A tyrosine lies among aliphatic and aromatic side chains on the β-strands of the target, a NO VEIN domain-containing protein from *Streptomyces*. A nanobody directed at this surface was varied by a script, each candidate being made from the running best and compared with it. All structures and effects described here were predicted by computation, and none was measured in the laboratory.

Target sequence: MGNDSLGYDFLIHDGDRTLLYEVKASTGDRGEFELGESEVERASHLRPDETYTIVYVTRVLDRTHRRITPLPNPFSAPGLAGYRLVGTAMRLRFELPPR

Starting nanobody: QVKLEESGGGSVQAGGSLRLSCAASGHTFIILLMGWFRQVPGKEREGVARIEPLVDRPWYADSVRDRFTISQDNAKNTVYLQMNSLKLEDTAIYYCTLIELLSVRSGSTKTVWGQGTQVTVSS

Modelled complex:
């Protein structure tokens, strides 16, 4: 999903701000995803005018029940507080809001 | 297709207040950014206030910071602009706008503009 050399799926320019977004999805309700190397590089080296947001989609194949949960940049202060690393890759676990 | 329904404009004396509303309707997957630009005839449009609905994060132009407040009702895909302490230079056509994500796979977005709402501040 997206250009793997860029480390994000899409962006919006808004005045002097650049809003970067990375989409991660699950077919179920599991609150885990992996970051690839380029995503780690981009998210950990933002310019001052940039933001990086994970757009997490659960039950992605079920249009009736899919939900979109915004999650912070894993390398930001809220991200460092709210994610856990699991496994041997950059796999991050987090709490999903109640349905 | 997304449509924008704008309301709340009008005339007010300097120092007064107005509240704009903008509701999105139609098939919307994800709204990434929503808010207002304004334009004085003969000048370029300028951003006023915008909000990222997903993270509830507002942005304000320096000229309106501390006087205007943007807020949202996500259940209704609606944003509100509370404009307080209005000045003569706030007179403009205010355009609601949003950016929606069209496709997760491609990352394609689309910008939708409202028809505009006149705000007139008089002394």
């Amino acid at each position: 999903m997206g250009n793997d050399s860029l480390g994000y799926d899409f962006l919006i320019h808004d005045g002097d701000r650049t809003l970067l977004y990375e989409v991660k999805a699950s077919t179920g309700d599991r609150g885990e995803f992996e970051l690839g190397e380029s995503e780690v590089e981009r998210a950990s080296h933002l310019r001052p005018d940039e933001t990086y947001t994970i757009v997490y989609v659960t039950r992605v194949l079920d249009r009736t029940h899919r939900r979109i949960t915004p999650l912070p940049n894993p390398f930001s202060a809220p991200g460092l507080a709210g994610y856990r690393l699991v496994g041997t890759a950059m796999r991050l676990r987090f709490e999903l809001p109640p349905r | 297709q997304v449509k924008l329904e704008e309301s709340g404009g009008g005339s007010v004396q300097a120092g007064g207040s107005l509240r704009l509303s903008c509701a999105a309707s139609g098939h919307t997957f994800i709204i990434l950014l929503m808010g207002w630009f304004r334009q004085v005839p003969g000048k370029e449009r300028e951003g006023v206030a915008r909000i990222e609905p997903l993270v509830d994060r507002p942005w304000y132009a320096d000229s309106v910071r501390d006087r205007f407040t943007i807020s949202q009702d996500n259940a209704k895909n609606t944003v509100y602009l509370q404009m307080n302490s209005l000045k003569l230079e706030d007179t403009a056509i205010y355009y609601c706008t949003l950016i929606e994500l069209l496709s997760v796979r491609s990352g394609s977005t689309k910008t939708v503009w409202g028809q505009g709402t006149q705000v007139t501040v008089s002394s």

Residues are numbered sequentially along each chain, not by an antibody scheme, and every substitution is in the nanobody.

## Candidate 1: Leu33→Phe

Leu33, in CDR1, packed against the target's Asp14. Leu33→Phe was expected to weaken binding greatly. No reliable pose was obtained, perhaps because a rigid ring could not fit where the leucine had.

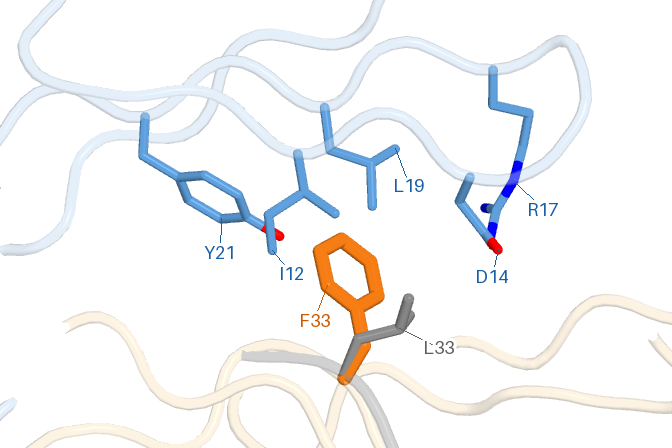
Leu33→Phe overlaid on the earlier pose, with the old side chain gray, the new one orange, and target residues, including Ile12, Asp14 and Leu19, blue. In every panel, a dashed line is a polar contact in that particular model; some don't hold up in repeat predictions, and the text doesn't count them.

## Candidate 2: Leu32→Asp

The neighboring Leu32 rested on the target's Phe10, Ile12 and Tyr21. For predicted binding, Leu32→Asp was very harmful. The complex could not be modelled with confidence, plausibly because a carboxylate is costly to bury against so hydrophobic a patch.

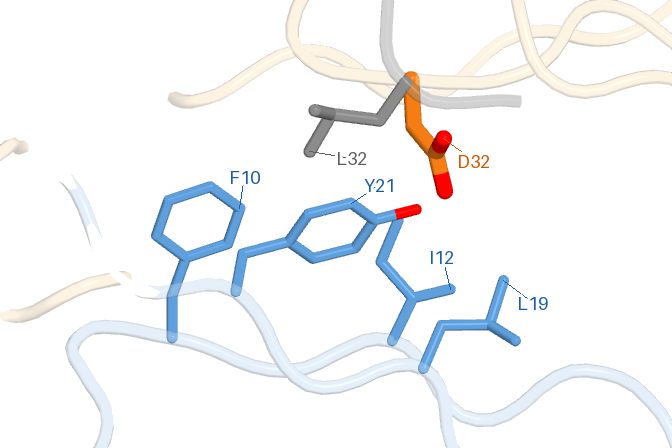
Leu32→Asp overlaid on the earlier pose near target Phe10, Ile12, Leu19 and Tyr21.

## Candidate 3: Leu32→Tyr/Glu52→Ile/Arg57→Ser/Trp59→Tyr

Here Leu32 changed together with three CDR2 residues. Glu52 had formed a salt bridge with the target's Arg17, hydrogen-bonded to its Tyr21 and packed against its Leu19. Arg57 had grazed target Thr51 and Thr53, and Trp59 had lain against Arg17. The combination sharply lowered predicted affinity and left the pose uncertain. Removing the glutamate's polar bonds may have contributed, but no single substitution could be blamed.

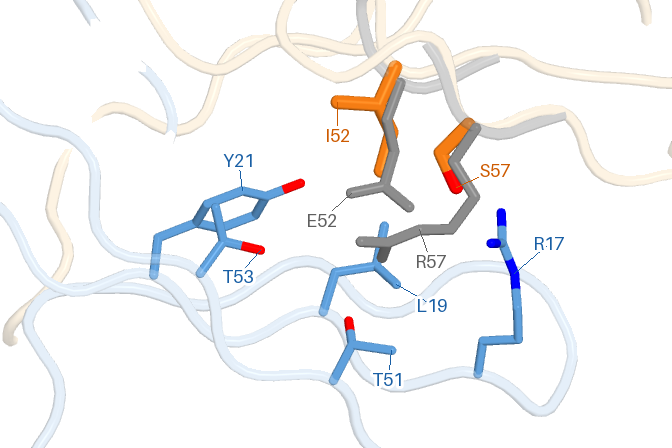
Glu52→Ile/Arg57→Ser overlaid on the earlier pose near target Arg17, Tyr21, Thr51 and Thr53.

## Candidate 4: Phe29→Met

Phe29, in CDR1, leaned on the target's Arg66 and Ile68. In the Phe29→Met variant, modelled binding was about as strong as in the running best. Methionine made no persistent contact, suggesting that the ring's packing was dispensable. The substitution was not kept.

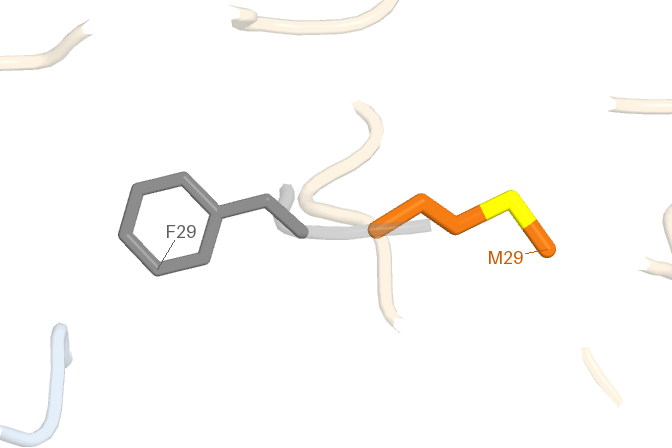
Phe29→Met with the old binder overlaid on the new pose, and no target residue near enough to draw.

## Candidate 5: Ile99→Arg

Ile99, in CDR3, touched the target's Ile12. Ile99→Arg had essentially no effect on the predicted interaction. Arginine still packed on Ile12 and added a hydrogen bond to the backbone of target His13, while the nanobody's Leu33 gained contact with target Leu19. Its aliphatic stem probably stood in for isoleucine, but the extra contacts brought no net gain, and Ile99 stayed.

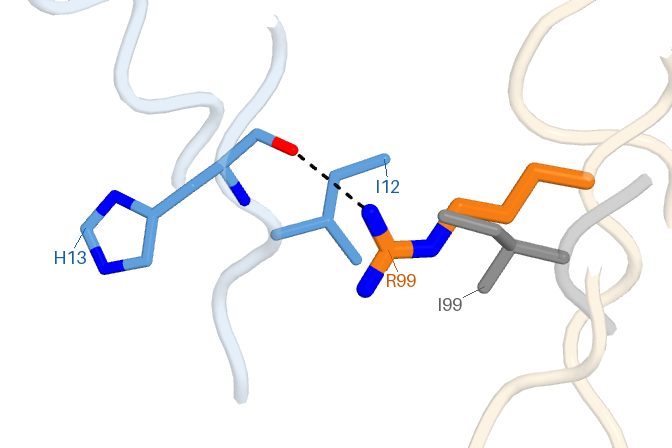
Ile99→Arg beside target Ile12 and His13.

## Candidate 6: Glu52→Trp

Glu52, the partner of the target's Arg17, Leu19 and Tyr21, was next changed alone. The model suggested that Glu52→Trp left affinity far lower than before. No dependable pose emerged. A bulky, neutral indole cannot form the salt bridge and may also have crowded the site.

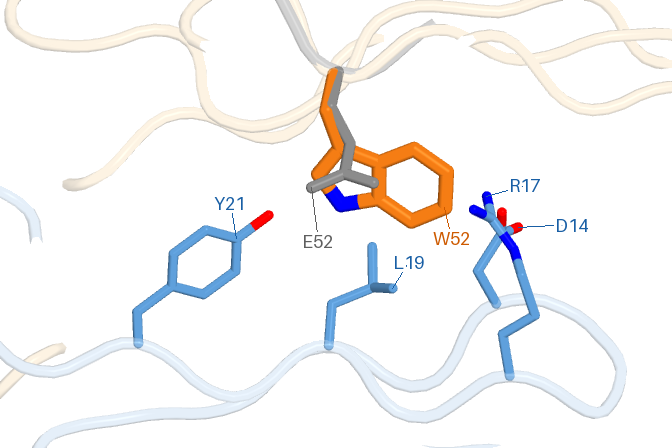
Glu52→Trp overlaid on the earlier pose near target Arg17, Leu19 and Tyr21.

## Candidate 7: Leu32→Tyr/Arg50→Lys/Trp59→His/Gly107→Trp

Arg50, in CDR2, packed against the target's Asp14 and formed a salt bridge with it, while Gly107, in CDR3, only brushed target Phe10. Leu32 covered the hydrophobic patch, and Trp59 flanked target Arg17. Together, the substitutions were expected to weaken binding. The pose was unresolved, and the effects of added bulk at positions 32 and 107 could not be separated from those of the CDR2 changes.

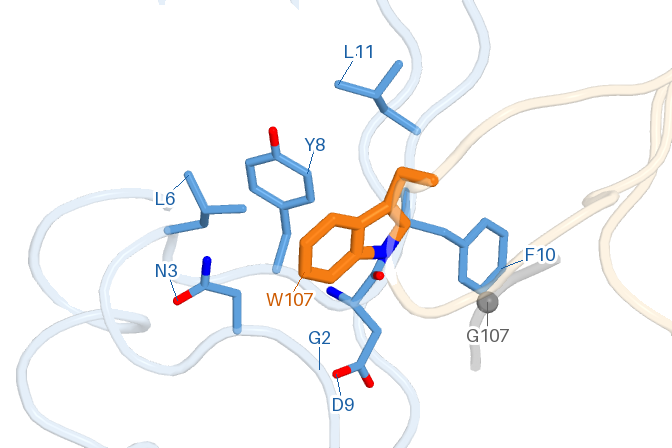
Gly107→Trp overlaid on the earlier pose near target Tyr8, Asp9, Phe10 and Leu11.

## Candidate 8: Leu32→Glu

This candidate again altered the leucine facing the target's Phe10, Ile12 and Tyr21. For computed binding, Leu32→Glu was harmful, though less so than aspartate. It too yielded no trustworthy pose. The longer chain may have softened the cost of placing a charge on a nonpolar surface.

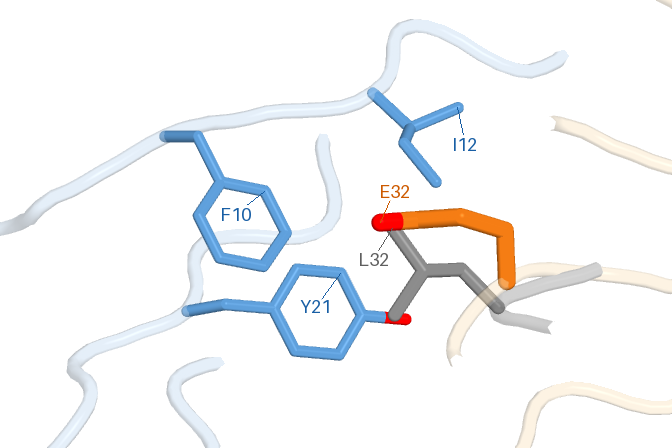
Leu32→Glu overlaid on the earlier pose near target Phe10, Ile12 and Tyr21.

## Candidate 9: Ile30→Leu

Ile30, in CDR1, packed against the target's Ile68. Ile30→Leu left predicted affinity much as it was. Leucine made the same contact, so either branched shape appeared to serve, and Ile30 was retained.

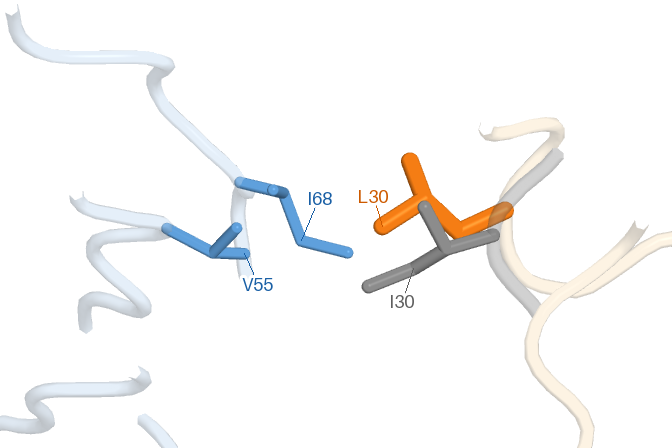
Ile30→Leu beside target Val55 and Ile68.

## Candidate 10: Arg50→Tyr

Arg50 supplied the positive charge opposite the target's Asp14. In the Arg50→Tyr variant, predicted binding was much weaker than in the running best. The nanobody could not be placed confidently, most likely because a neutral ring left the aspartate without its ionic partner.

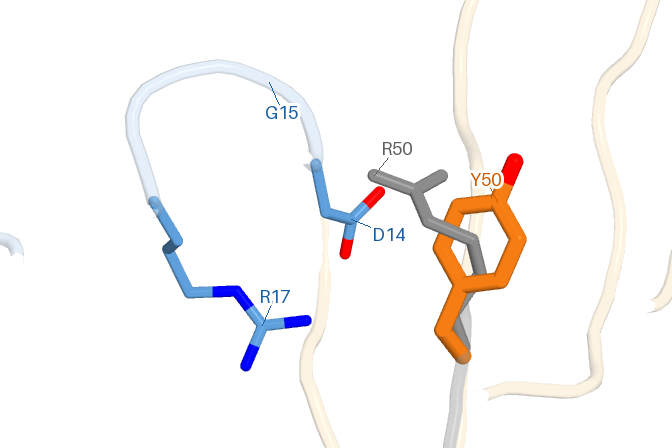
Arg50→Tyr overlaid on the earlier pose near target Asp14, Gly15 and Arg17.

## Candidate 11: Leu33→Tyr

Leu33, which lay against the target's Asp14, received another aromatic replacement. Leu33→Tyr was strongly unfavorable for the modelled interaction. As with phenylalanine, no reliable pose was found. A hydroxyl able to bond with aspartate offered no rescue, pointing to ring bulk as the likely difficulty.

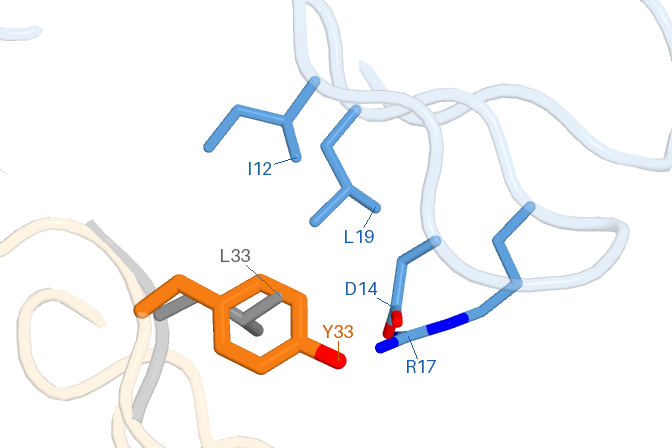
Leu33→Tyr overlaid on the earlier pose near target Ile12, Asp14, Arg17 and Leu19.

## Candidate 12: Arg57→Glu

Arg57 made only glancing contact with the target's Thr51 and Thr53. The model suggested that Arg57→Glu left affinity far below its previous level. The pose became uncertain. Charge reversal may have mattered, but such light contacts did not explain so large a loss.

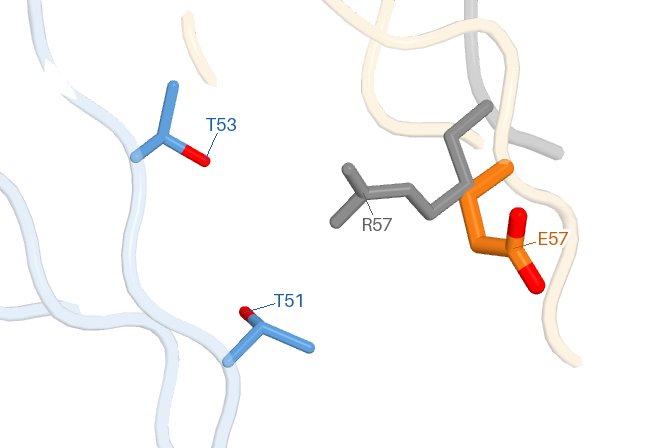
Arg57→Glu beside target Thr51 and Thr53.

## Candidate 13: Leu32→Ile

Leu32 still occupied the target patch of Phe10, Ile12 and Tyr21. Leu32→Ile was expected to improve binding, and this candidate became the running best. Isoleucine touched the same residues. Unlike the acids, it preserved the nonpolar contact, and its branching may have fitted more snugly.

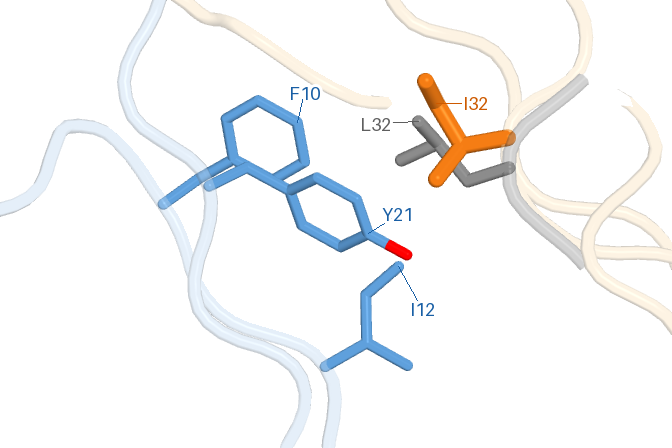
Leu32→Ile beside target Phe10, Ile12 and Tyr21.

## Candidate 14: Thr28→Trp

Thr28, in CDR1, scarcely reached the target's Arg66. For predicted binding, Thr28→Trp was beneficial, and it was carried forward. Tryptophan had no lasting target contact, although the nanobody's Arg57 gained a hydrogen bond to target Thr53. The benefit may therefore have been indirect, through loop shape or binder orientation.

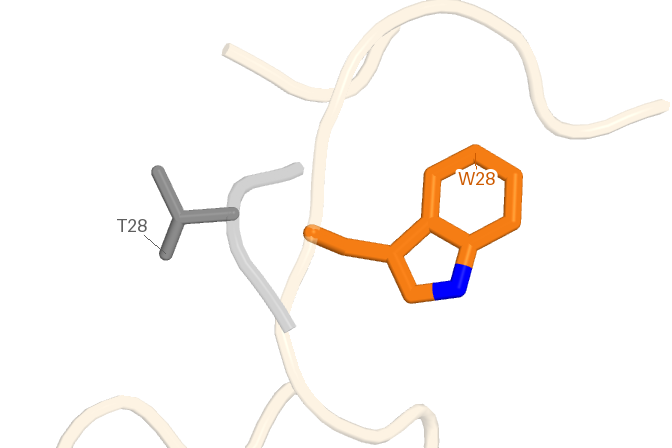
Thr28→Trp, with no target residue near enough to draw.

## Candidate 15: Ile99→Ala

In the new running best, Ile99 still packed against the target's Ile12. Ile99→Ala weakened predicted affinity. Alanine hardly reached Ile12, and a hydrogen bond between the nanobody's Trp59 and target Asp16 was lost. A methyl group was probably too short to provide the packing that isoleucine or arginine had offered.

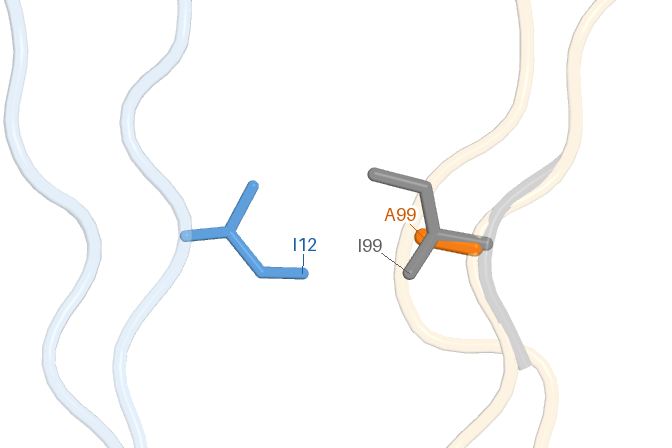
Ile99→Ala beside target Ile12.

## Candidate 16: Ile99→Trp

The same isoleucine, opposite the target's Ile12, was then enlarged. In the Ile99→Trp variant, computed binding was weaker than in the running best. Tryptophan kept the contact, so lost packing did not explain the result. Since flexible arginine had been tolerated, the rigid breadth of the indole may have been at fault.

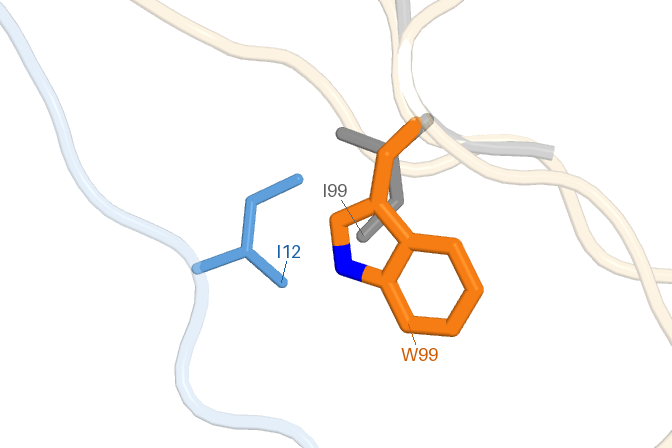
Ile99→Trp beside target Ile12.

## Candidate 17: Thr109→Leu

Thr109, in CDR3, rested against the target's Phe10. Thr109→Leu was favorable for the predicted interaction and joined Ile32 and Trp28 in the running best. Leucine packed on both Phe10 and Ile12, and its longer, nonpolar side chain presumably covered this patch more fully.

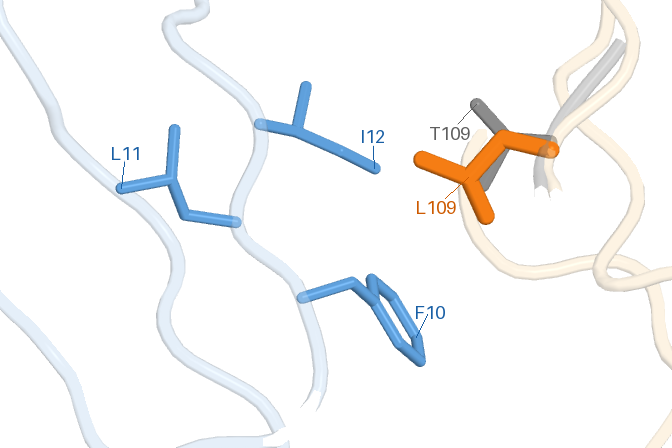
Thr109→Leu beside target Phe10, Leu11 and Ile12.

## Candidate 18: Ile32→Leu/Val55→Leu/Leu102→Pro/Lys110→Ser

Ile32 contacted the target's Phe10, Ile12 and Tyr21, and Val55, in CDR2, touched its Pro70. Leu102 and Lys110, in CDR3, had no stable target contacts. The model suggested that the combination left affinity higher than before, and all four substitutions were kept.

The restored Leu32 touched Ile12 and Tyr21 but not Phe10, while Leu55 reached target Thr53 as well as Pro70. Pro102 and Ser110 made no steady contact. The nanobody's Phe29 gained target Val57, its Val104 shifted from target Val23 to Val60, and its Arg57 lost the hydrogen bond to Thr53. Broader packing or a stiffer CDR3 may have helped, but no substitution could be credited individually.

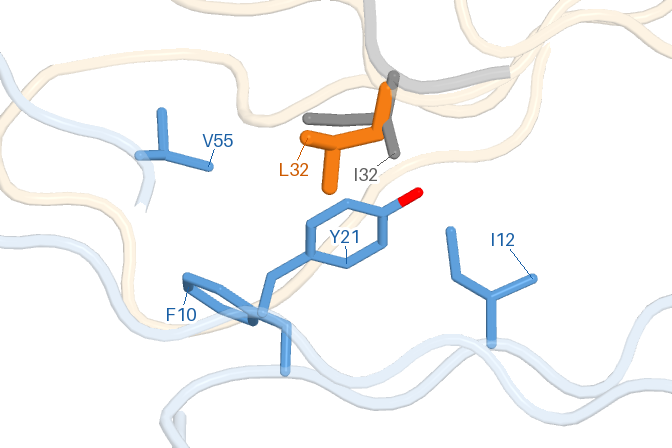
Ile32→Leu beside target Phe10, Ile12, Tyr21 and Val55.

## The resulting design

Candidate 18 was the best overall, with a confidently modelled interface and far better predicted binding than the start. Its net changes were Thr28→Trp/Val55→Leu/Leu102→Pro/Thr109→Leu/Lys110→Ser.

Final nanobody: QVKLEESGGGSVQAGGSLRLSCAASGHWFIILLMGWFRQVPGKEREGVARIEPLLDRPWYADSVRDRFTISQDNAKNTVYLQMNSLKLEDTAIYYCTLIELPSVRSGSLSTVWGQGTQVTVSS

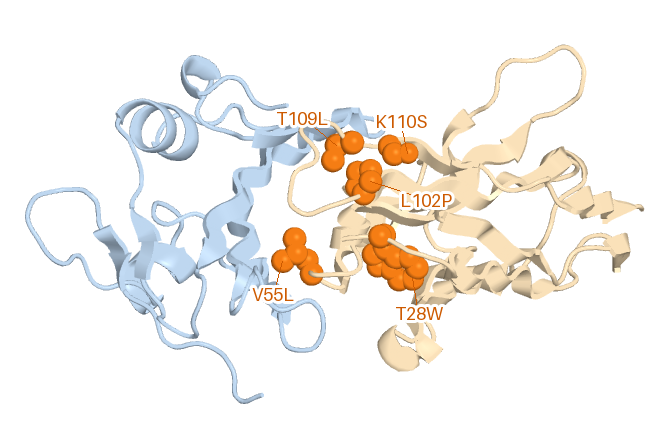
The final complex, with the target pale blue, the nanobody pale orange, and side chains differing from the start as orange spheres.

## What the target wants from a binder

The predictions favored aliphatic side chains over the target's Phe10, Ile12 and Tyr21: isoleucine or leucine at nanobody position 32, leucine at 109 and isoleucine at 99, where arginine was also tolerated. Beside this patch, they favored keeping Leu33 and Arg50 against target Asp14, Glu52 against target Arg17 and Tyr21, and Arg57 near target Thr51. Nonpolar residues at nanobody positions 29, 30, 54 and 55 covered the flank around target Ile68 and Pro70, with some latitude at 29 and 30. Tryptophan at 28 was favored despite making no steady contact.

The substitutions to avoid, by these predictions, were acids at 32 or 57, aromatic rings at 33, aromatic replacements for the salt-bridging residues at 50 and 52, and either a very small or a broad, rigid side chain at 99.